Design review of a minibinder against RuvA

The target was the Holliday junction branch migration complex subunit RuvA, from unclassified Chloroflexota.

Target sequence: MPREASGSRSRGHFVIARVSGEVIARANDHVVVDVRGVGYKVFVPRHPAGDIVQLHTHHVVREDAQQLYGFETREELALFEMLIGVSGVGPKAAMSILSVARPAQVAAAIASGDVAALSRAPGVGKKTAERLIVDLKSKVSRGGPEREPMGVVIDDEAAAALQALGYSASEALAALRGVPPVGAASTEERVTSALRAAGRTAVAGR

Starting binder sequence: SDEEDDEELSEEEKERLLRMLNRVMRARYRRMMALAKSPEERRERRERHRRALRLLTALVKRLLAKGKRKRVIELLEALAQ

Co-folded model of the target and the binder:
């Protein structure tokens, strides 16, 4: 078992990237997730609907603070990390933005320069919204017609296509379970194989 | 089959295959709209269709750029089911 503190100038931090467990408490800005008897306080932009959750986390460890920020999707986490990378935008402001808008809406507001939409978030003023747009516009628009915004870092492209075609989230995931994962096959191949699998088993919700 | 079709496609063939995509998607759209039960549901299905068409057009264009005619046909057949 490797020693975590073996680096000479390392801070010795243990980084939590994901928590999975039962929600045992809900407060206005966080949940407590029970992970095999350890309760983790995780700040969330919106309360998860279910009692069992899997949250992707951004772990802040500073001399005077240790905080977990949790998100139901990698897309949300990636956007949170982009937002806090902008000068003058901290975790509180980023969580505020994600509490009032979905990741796709935030990306769209940034891409279109919609200051008013971003400023609806509590604690996000006009100057902050303008800086977000200036700093992030190219990043959220980099995909172009052949690429989705934020690239393929978040592997929802095949699932998104299936859901747009009318398949439920569970049906889309089931269809994708039998195909090669991202990296072993292109998005195009994964969609085609998943559609063929879904057509053989069910047509519900189309 | 076991072989991919890596042929250079003319712009006319690419346009023809994209028109086929639109035709298949319009048939699916008609079926989905026939099942809508309220104005709100119709609006949601229309938006979903628009997103699906955008995503699938991008995927088909990438396949066509690589000369993958057979893969496009397979995708279109899967969509038609």
């Amino acid at each position: 078992m490797p020693r975590e503190a073996s680096g000479s100038r390392s801070r010795g931090h243990f980084v939590i990237a994901r928590v999975s467990g039962e929600v045992i408490a809900r407060a206005n800005d966080h949940v407590v997730v029970d992970v095999r008897g350890v309760g983790y306080k995780v700040f969330v932009p919106r309360h998860p609907a279910g009692d069992i959750v899997q949250l992707h986390t951004h772990h802040v460890v500073r001399e005077d603070a240790q905080q977990l920020y949790g998100f139901e999707t990698r897309e949300e986490l990636a956007l949170f990390e982009m937002l806090i990378g902008v000068s003058g935008v901290g975790p509180k402001a980023a969580m505020s933005i994600l509490s009032v808008a979905r990741p796709a809406q935030v990306a769209a507001a940034i891409a279109s320069g919609d200051v008013a939409a971003l400023s609806r978030a509590p604690g996000v003023g006009k100057k902050t919204a303008e800086r977000l747009i200036v700093d992030l516009k190219s990043k959220v628009s980099r995909g172009g017609p052949e690429r989705e915004p934020m690239g393929v870092v978040i592997d929802d492209e095949a699932a998104a296509a299936l859901q747009a075609l009318g398949y439920s989230a569970s049906e889309a995931l089931a269809a994708l379970r039998g195909v090669p994962p991202v990296g072993a096959a292109s998005t195009e191949e994964r969609v085609t194989s998943a559609l063929r699998a879904a057509g053989r088993t069910a047509v519900a919700g189309r | 089959s076991d072989e991919e079709d890596d042929e250079e496609l003319s712009e006319e063939e690419k346009e023809r295959l994209l028109r086929m995509l639109n035709r298949v998607m319009r048939a699916r759209y008609r079926r989905m709209m026939a099942l809508a039960k309220s104005p709100e549901e119709r609006r949601e299905r229309r938006e979903r269709h628009r997103r699906a068409l955008r995503l699938l057009t991008a995927l088909v264009k990438r396949l066509l750029a690589k000369g993958k005619r057979k893969r496009v046909i397979e995708l279109l057949e899967a969509l038609a089911q």

All structures and outcomes described here were predicted by a model, and none was measured in an experiment.

The first candidate made two substitutions in the binder's third helix, Arg71→Phe + Ala78→Glu, and scored below the starting design. Neither version could be placed reliably on the target, so contacts could not explain the loss. One substitution removed a positive charge and the other added a negative one, but their effects could not be separated. The starting sequence remained the working design.

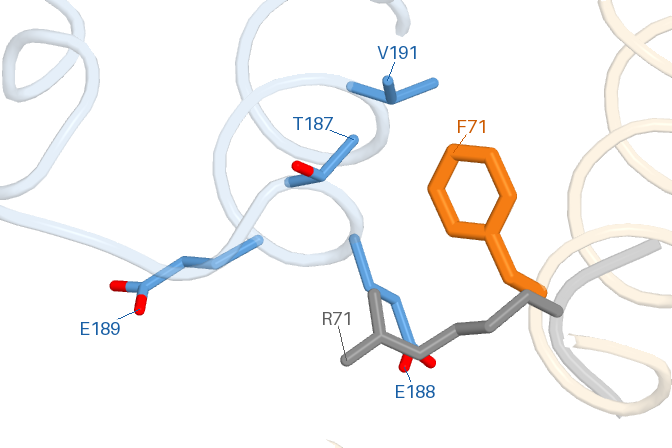
Arg71→Phe is shown with the target's Thr187, Glu188, Glu189 and Val191, with the old side chain in gray, the new one in orange and target residues in blue. Throughout, dashed lines are the polar contacts of just the one model drawn; some don't hold up in repeat predictions, and the text doesn't count them.

Ala52→Leu, in the second helix, gave a predicted loss. It put a branched hydrophobic side chain where there had been only a methyl group. The binder's position on the target was still uncertain, so the cause could not be traced to any contact, and Ala52 stayed.

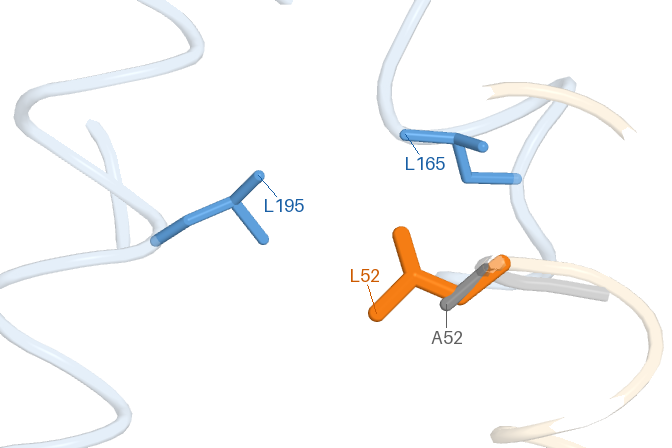
Ala52→Leu is shown with the target's Leu165 and Leu195.

Leu35→Val, in the first helix, scored about level with the working design. The leucine version had no dependable placement, and the shorter valine made no consistent contact with the target. Trimming this side chain brought no evident benefit, and the substitution was not kept.

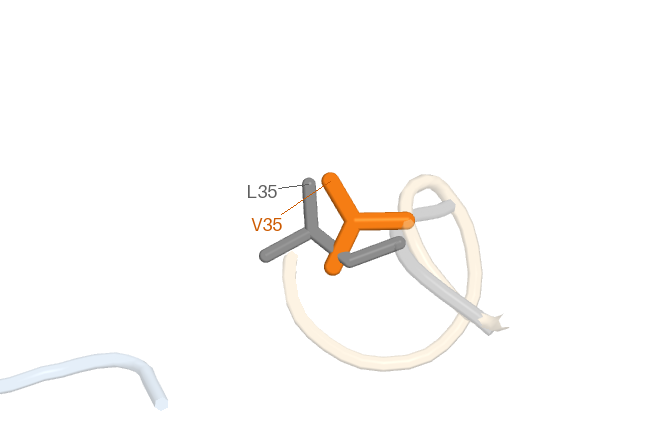
Leu35→Val is shown with no target residue close enough to be drawn.

Leu55→Met, in the second helix, was predicted to strengthen binding. Where the earlier model had been unable to settle the binder on the target, Met55 now lay against the target's Ala160 and Ala161. Neighboring alanines leave a shallow, nonpolar patch on a helix, and a flexible, unbranched methionine may lie along such a surface more easily than leucine does. This candidate became the working design.

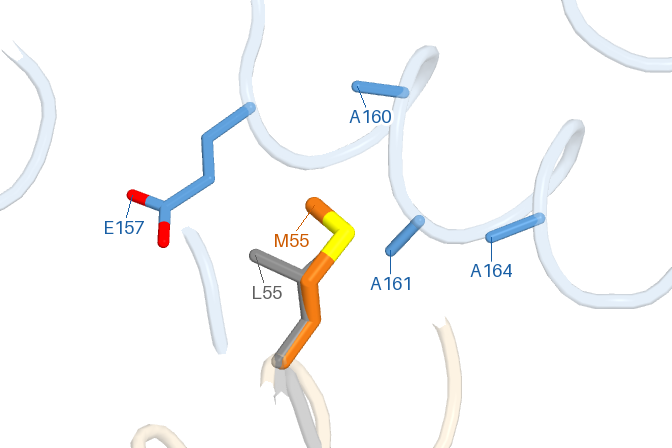
Leu55→Met is shown with the target's Glu157, Ala160, Ala161 and Ala164.

Arg51→Ile, one turn earlier on the same helix, left the prediction essentially unchanged. The arginine had rested against the target's Ala164, and the isoleucine did the same. An alanine side chain offers only nonpolar contact, which either the carbon stem of arginine or an isoleucine can supply, so the charge seemed to matter little here. Arg51 was retained.

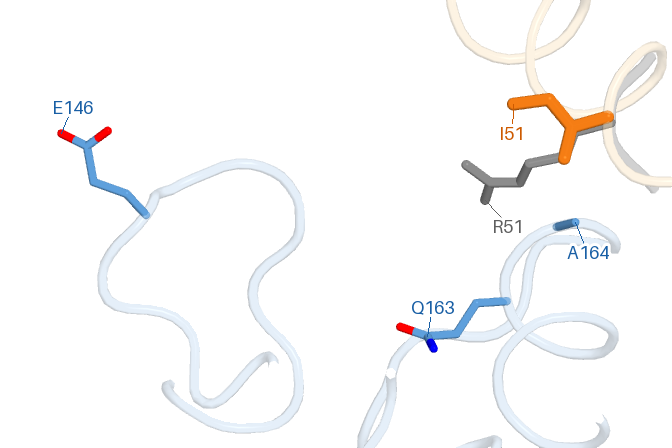
Arg51→Ile is shown with the target's Glu146, Gln163 and Ala164.

Leu75→Val, in the third helix, produced a large predicted loss. Leu75 had sat against the target's Thr192, and with valine in its place the binder no longer had a reliable position at all. Valine is shorter by one carbon and less favorable in a helix, so it may have failed to reach the target, supported the binder's fold less well, or both. The working design kept its leucine.

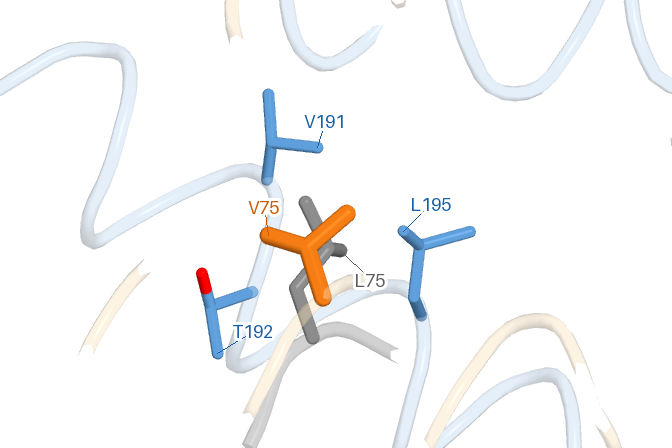
Leu75→Val is shown with the target's Val191, Thr192 and Leu195.

With Leu59→Met, in the second helix, the candidate scored far above the working design. Leu59 had contacted the target's Thr187 and Glu188. Met59 kept those contacts and also reached Glu157 and Val191, bridging the target helix that carries Glu157 and the one that carries Val191. Elsewhere, the binder's Met55 gained contact with the target's Glu157, while its Met32 lost contact with the target's Arg206.

The longer, more adaptable side chain probably filled the space between the two target helices better. Although glutamates are charged at their tips, their carbon stems can line a site for a nonpolar residue. Met59 was carried forward alongside Met55.

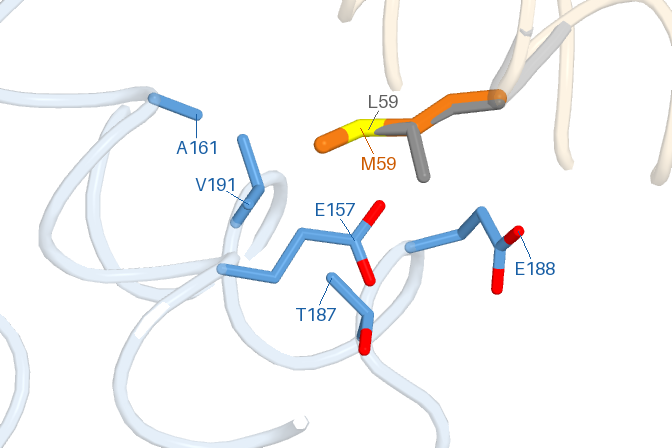
Leu59→Met is shown with the target's Glu157, Ala161, Thr187, Glu188 and Val191.

Arg51→Tyr was predicted to weaken binding sharply. Tyr51 kept the contact that arginine had made with the target's Ala164 and added one with the target's Arg74, but the binder shifted as a whole. Its Met55 came away from the target's Ala160, and its Arg62 lost a salt bridge to the target's Glu157. Since isoleucine had been tolerated here, the missing charge was an unlikely cause. More plausibly, the rigid aromatic ring favored a different placement at the expense of more useful contacts. The substitution was dropped.

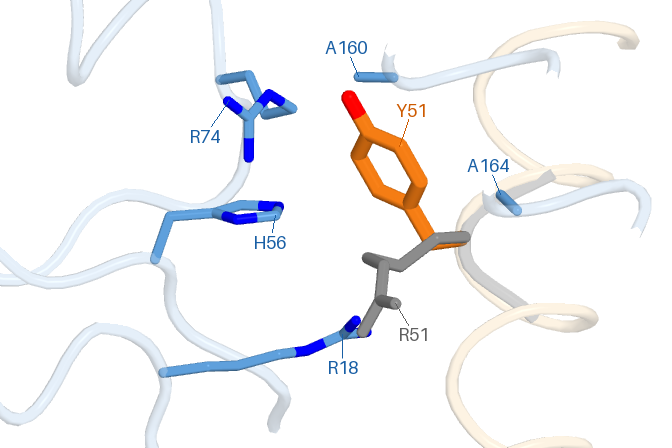
Arg51→Tyr is shown with the target's Arg18, His56, Arg74, Ala160 and Ala164.

Met32→Ser + Leu56→Phe, in the first and second helices respectively, brought a predicted gain. Met32 had no lasting target contact in the working design, whereas Ser32 formed a hydrogen bond to the backbone of the target's Arg206. Leu56 had touched only the target's Leu165, while Phe56 spread across Ala161, Leu165 and Val191. The binder also engaged the target's Gly205, with Leu35 resting against it and Arg45 hydrogen-bonding to its backbone. In exchange, the binder's Arg28 lost a hydrogen bond to the backbone of the target's Leu165, Ala52 lost contact with that same leucine, and Met55 lost contact with Glu157.

Both substitutions made chemical sense. A phenyl ring can cover more of a hydrophobic patch than leucine, and a small hydroxyl-bearing side chain can approach the exposed backbone of the target's C-terminal tail. Neither was tried alone, so the gain belonged to the pair, and both entered the working design.

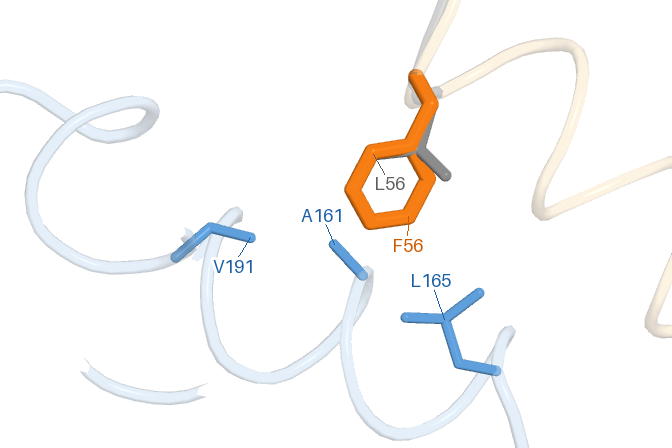
Leu56→Phe is shown with the target's Ala161, Leu165 and Val191.

Lys66→Arg, toward the end of the second helix, made no appreciable difference to the prediction. The lysine had no regular partner on the target, and the arginine only grazed the target's Glu188. The charges were complementary, but so marginal a contact apparently added little, and Lys66 stayed.

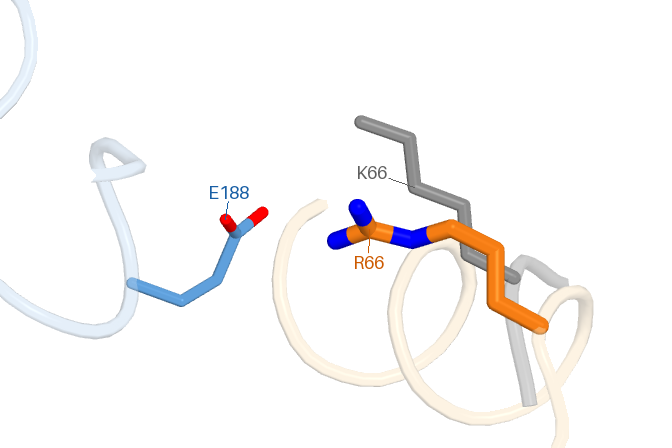
Lys66→Arg is shown with the target's Glu188.

Arg54→Tyr, also in the second helix, scored on a par with the working design. Neither side chain made persistent contact with the target. That probably explained why so large a change in chemistry had so little effect, and it was not adopted.

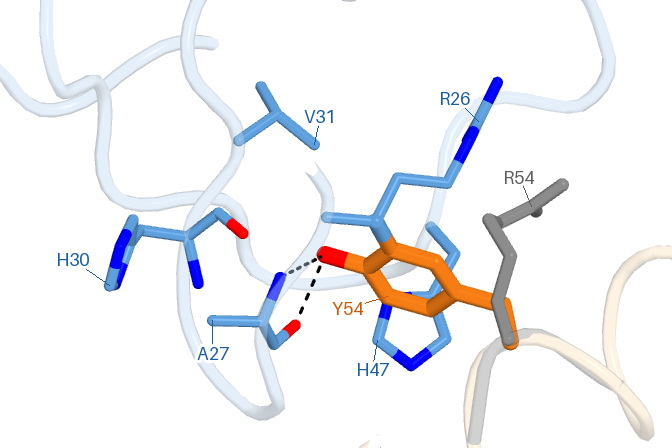
Arg54→Tyr is shown with the target's Arg26, Ala27, His30, Val31 and His47.

Arg62→Tyr, further along that helix, scored far below the working design. Arg62 had formed salt bridges with the target's Glu157 and Glu188, while Tyr62 held no stable target contact. The binder's Met59 also lost Thr187 and Val191. New contacts appeared on the third helix, where Arg71 lay against the target's Glu188 and formed a salt bridge with it, and Ala78 met the target's Thr192, but these did not make up the difference.

A long, positively charged side chain could tie together acidic residues on both target helices, which a neutral tyrosine could not do in the same way. That link may also have helped to keep Met59 seated. Arg62 was retained.

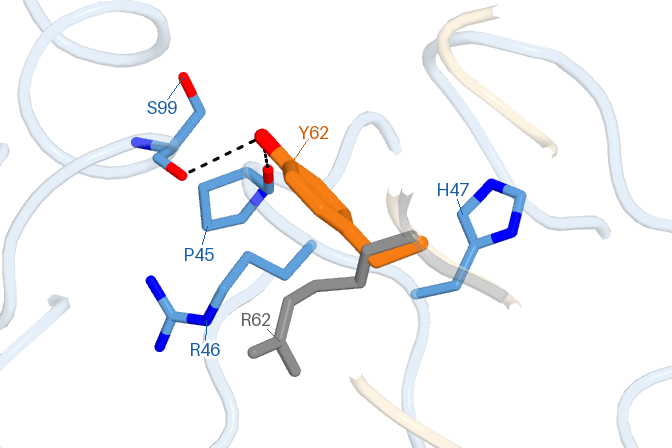
Arg62→Tyr is shown with the target's Pro45, Arg46, His47 and Ser99.

Arg51→Ile was tried again, now on the design carrying Ser32, Met55, Phe56 and Met59, and gave neither a predicted gain nor a loss. Arg51 only brushed the target's Ala164 in this background, and Ile51 sat more fully against it. The closer contact with so small a side chain seemed to be worth little, and the working design did not change.

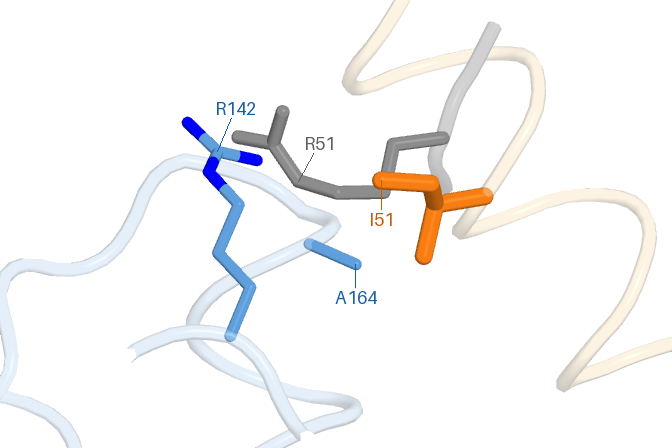
Arg51→Ile is shown with the target's Arg142 and Ala164.

Arg51→Ile + Arg71→Lys also scored about the same as the working design. Isoleucine, like arginine, made only glancing contact with the target's Ala164, and Lys71 preserved the salt bridge that Arg71 had made with the target's Glu189. The binder's Met59 lost its contact with the target's Thr187 without an evident penalty, which suggested that this contact alone was dispensable. Neither substitution was kept.

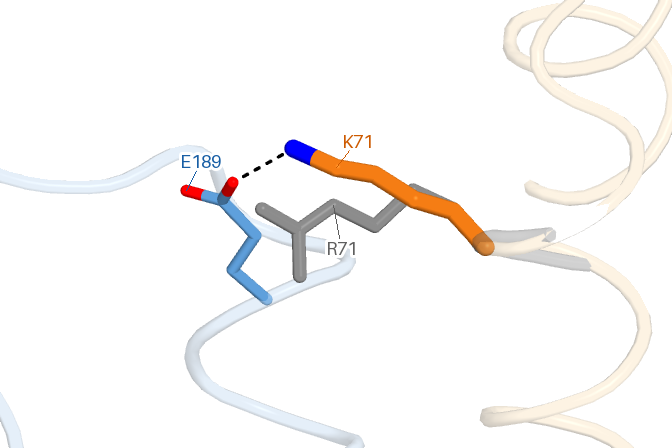
Arg71→Lys is shown with the target's Glu189.

Arg71→Lys on its own was neutral in the prediction. Lysine again took over the salt bridge to the target's Glu189. This third-helix position appeared to be served equally well by either long, positively charged side chain, and the arginine stayed.

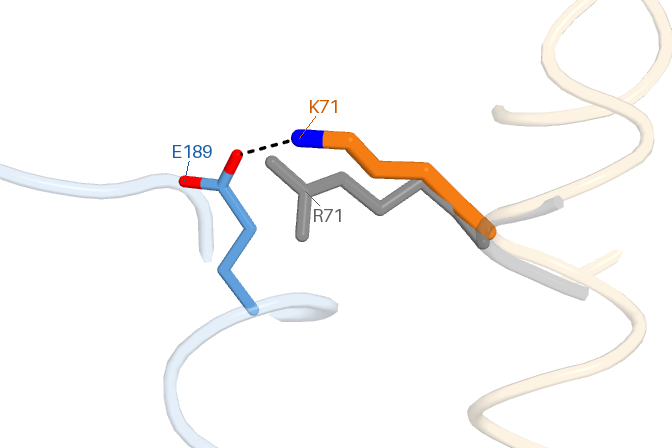
Arg71→Lys is shown with the target's Glu189.

Combining Arg54→Tyr + Arg71→Lys left predicted binding about where it had been. Position 54 still lacked a consistent target partner, and position 71 still paired with the target's Glu189. The two substitutions behaved together as they had separately, and the pair was not carried forward.

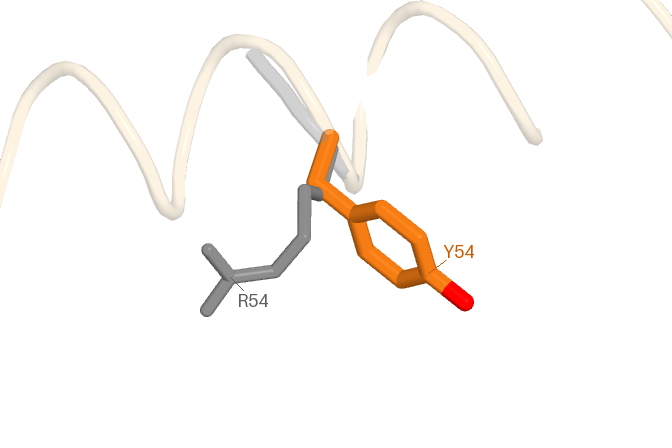
Arg54→Tyr is shown with no target residue close enough to be drawn.

Met55→Tyr + Glu74→Ser, in the second and third helices respectively, was predicted to weaken binding. Tyr55 kept the methionine's contacts with the target's Ala160 and Ala161 and extended to Glu157 and Ala164. The binder's Glu74 had only skimmed the target's Thr192 and Arg196, whereas Ser74 formed a hydrogen bond to Arg196. Away from the substitutions, however, Met59 lost the target's Thr187 and Val191, and Arg62 lost its salt bridge to Glu188, which instead made contact and a salt bridge with the binder's Arg71.

The pattern resembled that of Arg62→Tyr, with Met59 partly unseated and Glu188 paired with Arg71. A bulky ring on the shallow alanine patch might have displaced the second helix, but the serine also removed a negative charge near the target's Arg196, and neither effect was isolated. Both substitutions were dropped.

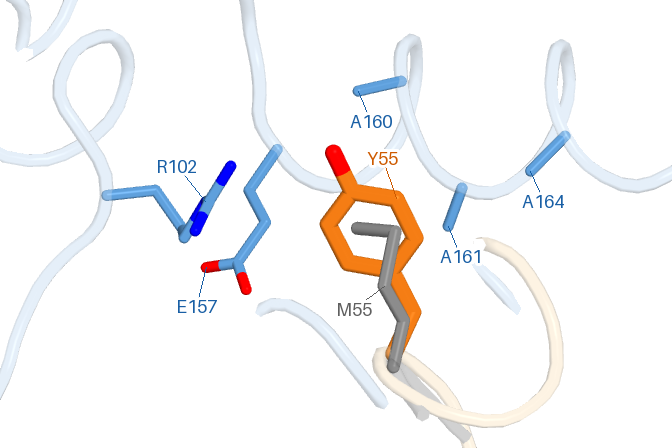
Met55→Tyr is shown with the target's Arg102, Glu157, Ala160, Ala161 and Ala164.

Leu64→Met, in the second helix, scored much like the working design. Neither residue engaged the target consistently. The exchange that had helped at positions 55 and 59 presumably had no target surface to act on here, and Leu64 was kept.

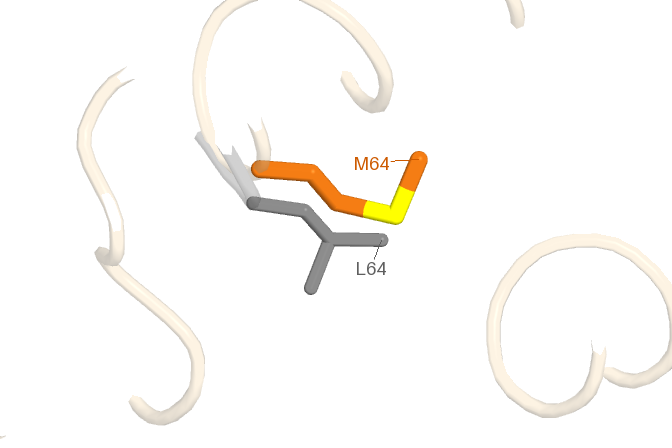
Leu64→Met is shown with no target residue close enough to be drawn.

The best design overall was the one reached with Met32→Ser + Leu56→Phe, which also carried Leu55→Met and Leu59→Met. It scored far above the starting design and, unlike it, had a confidently predicted interface.

Final binder sequence: SDEEDDEELSEEEKERLLRMLNRVMRARYRRSMALAKSPEERRERRERHRRALRMFTAMVKRLLAKGKRKRVIELLEALAQ

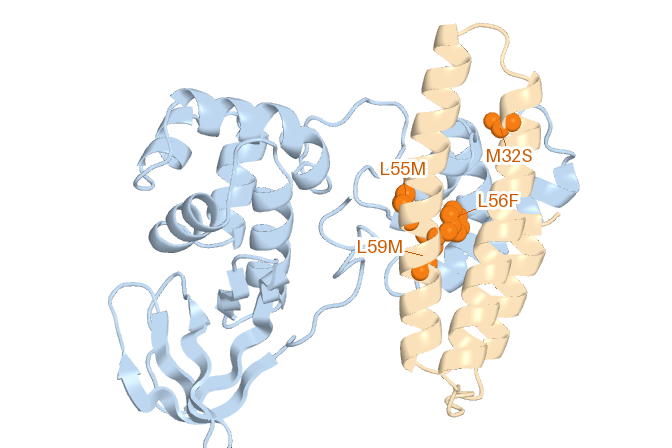
The whole final complex is shown with the target in pale blue, the binder in pale orange and the side chains that differ from the start as orange spheres.

For this target, the predictions favored a hydrophobic strip on the binder's second helix, laid against the target helices that include Glu157 to Leu165 and Thr187 to Arg196. Flexible methionines suited position 55, over the target's Ala160 and Ala161, and position 59, against Thr187, Glu188 and Val191. Phe56 covered the target's Ala161, Leu165 and Val191, although its benefit was seen only together with Ser32. On the third helix, the predictions favored leucine over the shorter valine at position 75, against the target's Thr192, with Ala78 and Leu79 resting nearby on the target's Leu195.

Around that strip, the predictions favored positive charge facing the target's glutamates: arginine at position 62 for Glu157 and Glu188, and either arginine or lysine at position 71 for Glu189. The binder's Asp2 lay close to the like-charged Glu189, a possible liability that went untested. At the target's tail, the binder's Ser32 and Arg45 supplied hydrogen bonds to the backbone of Arg206 and Gly205 respectively. Positions 54, 64 and 66 were indifferent to the substitutions tried, and position 51 accepted arginine or isoleucine.

The predictions argued against tyrosine at positions 51 and 62, leucine at 52 and valine at 75, and against the pairs Arg71→Phe + Ala78→Glu and Met55→Tyr + Glu74→Ser. Extra local contacts did not bring a predicted gain when they came at the cost of Arg62's salt bridges or Met59's hold on the target's Val191.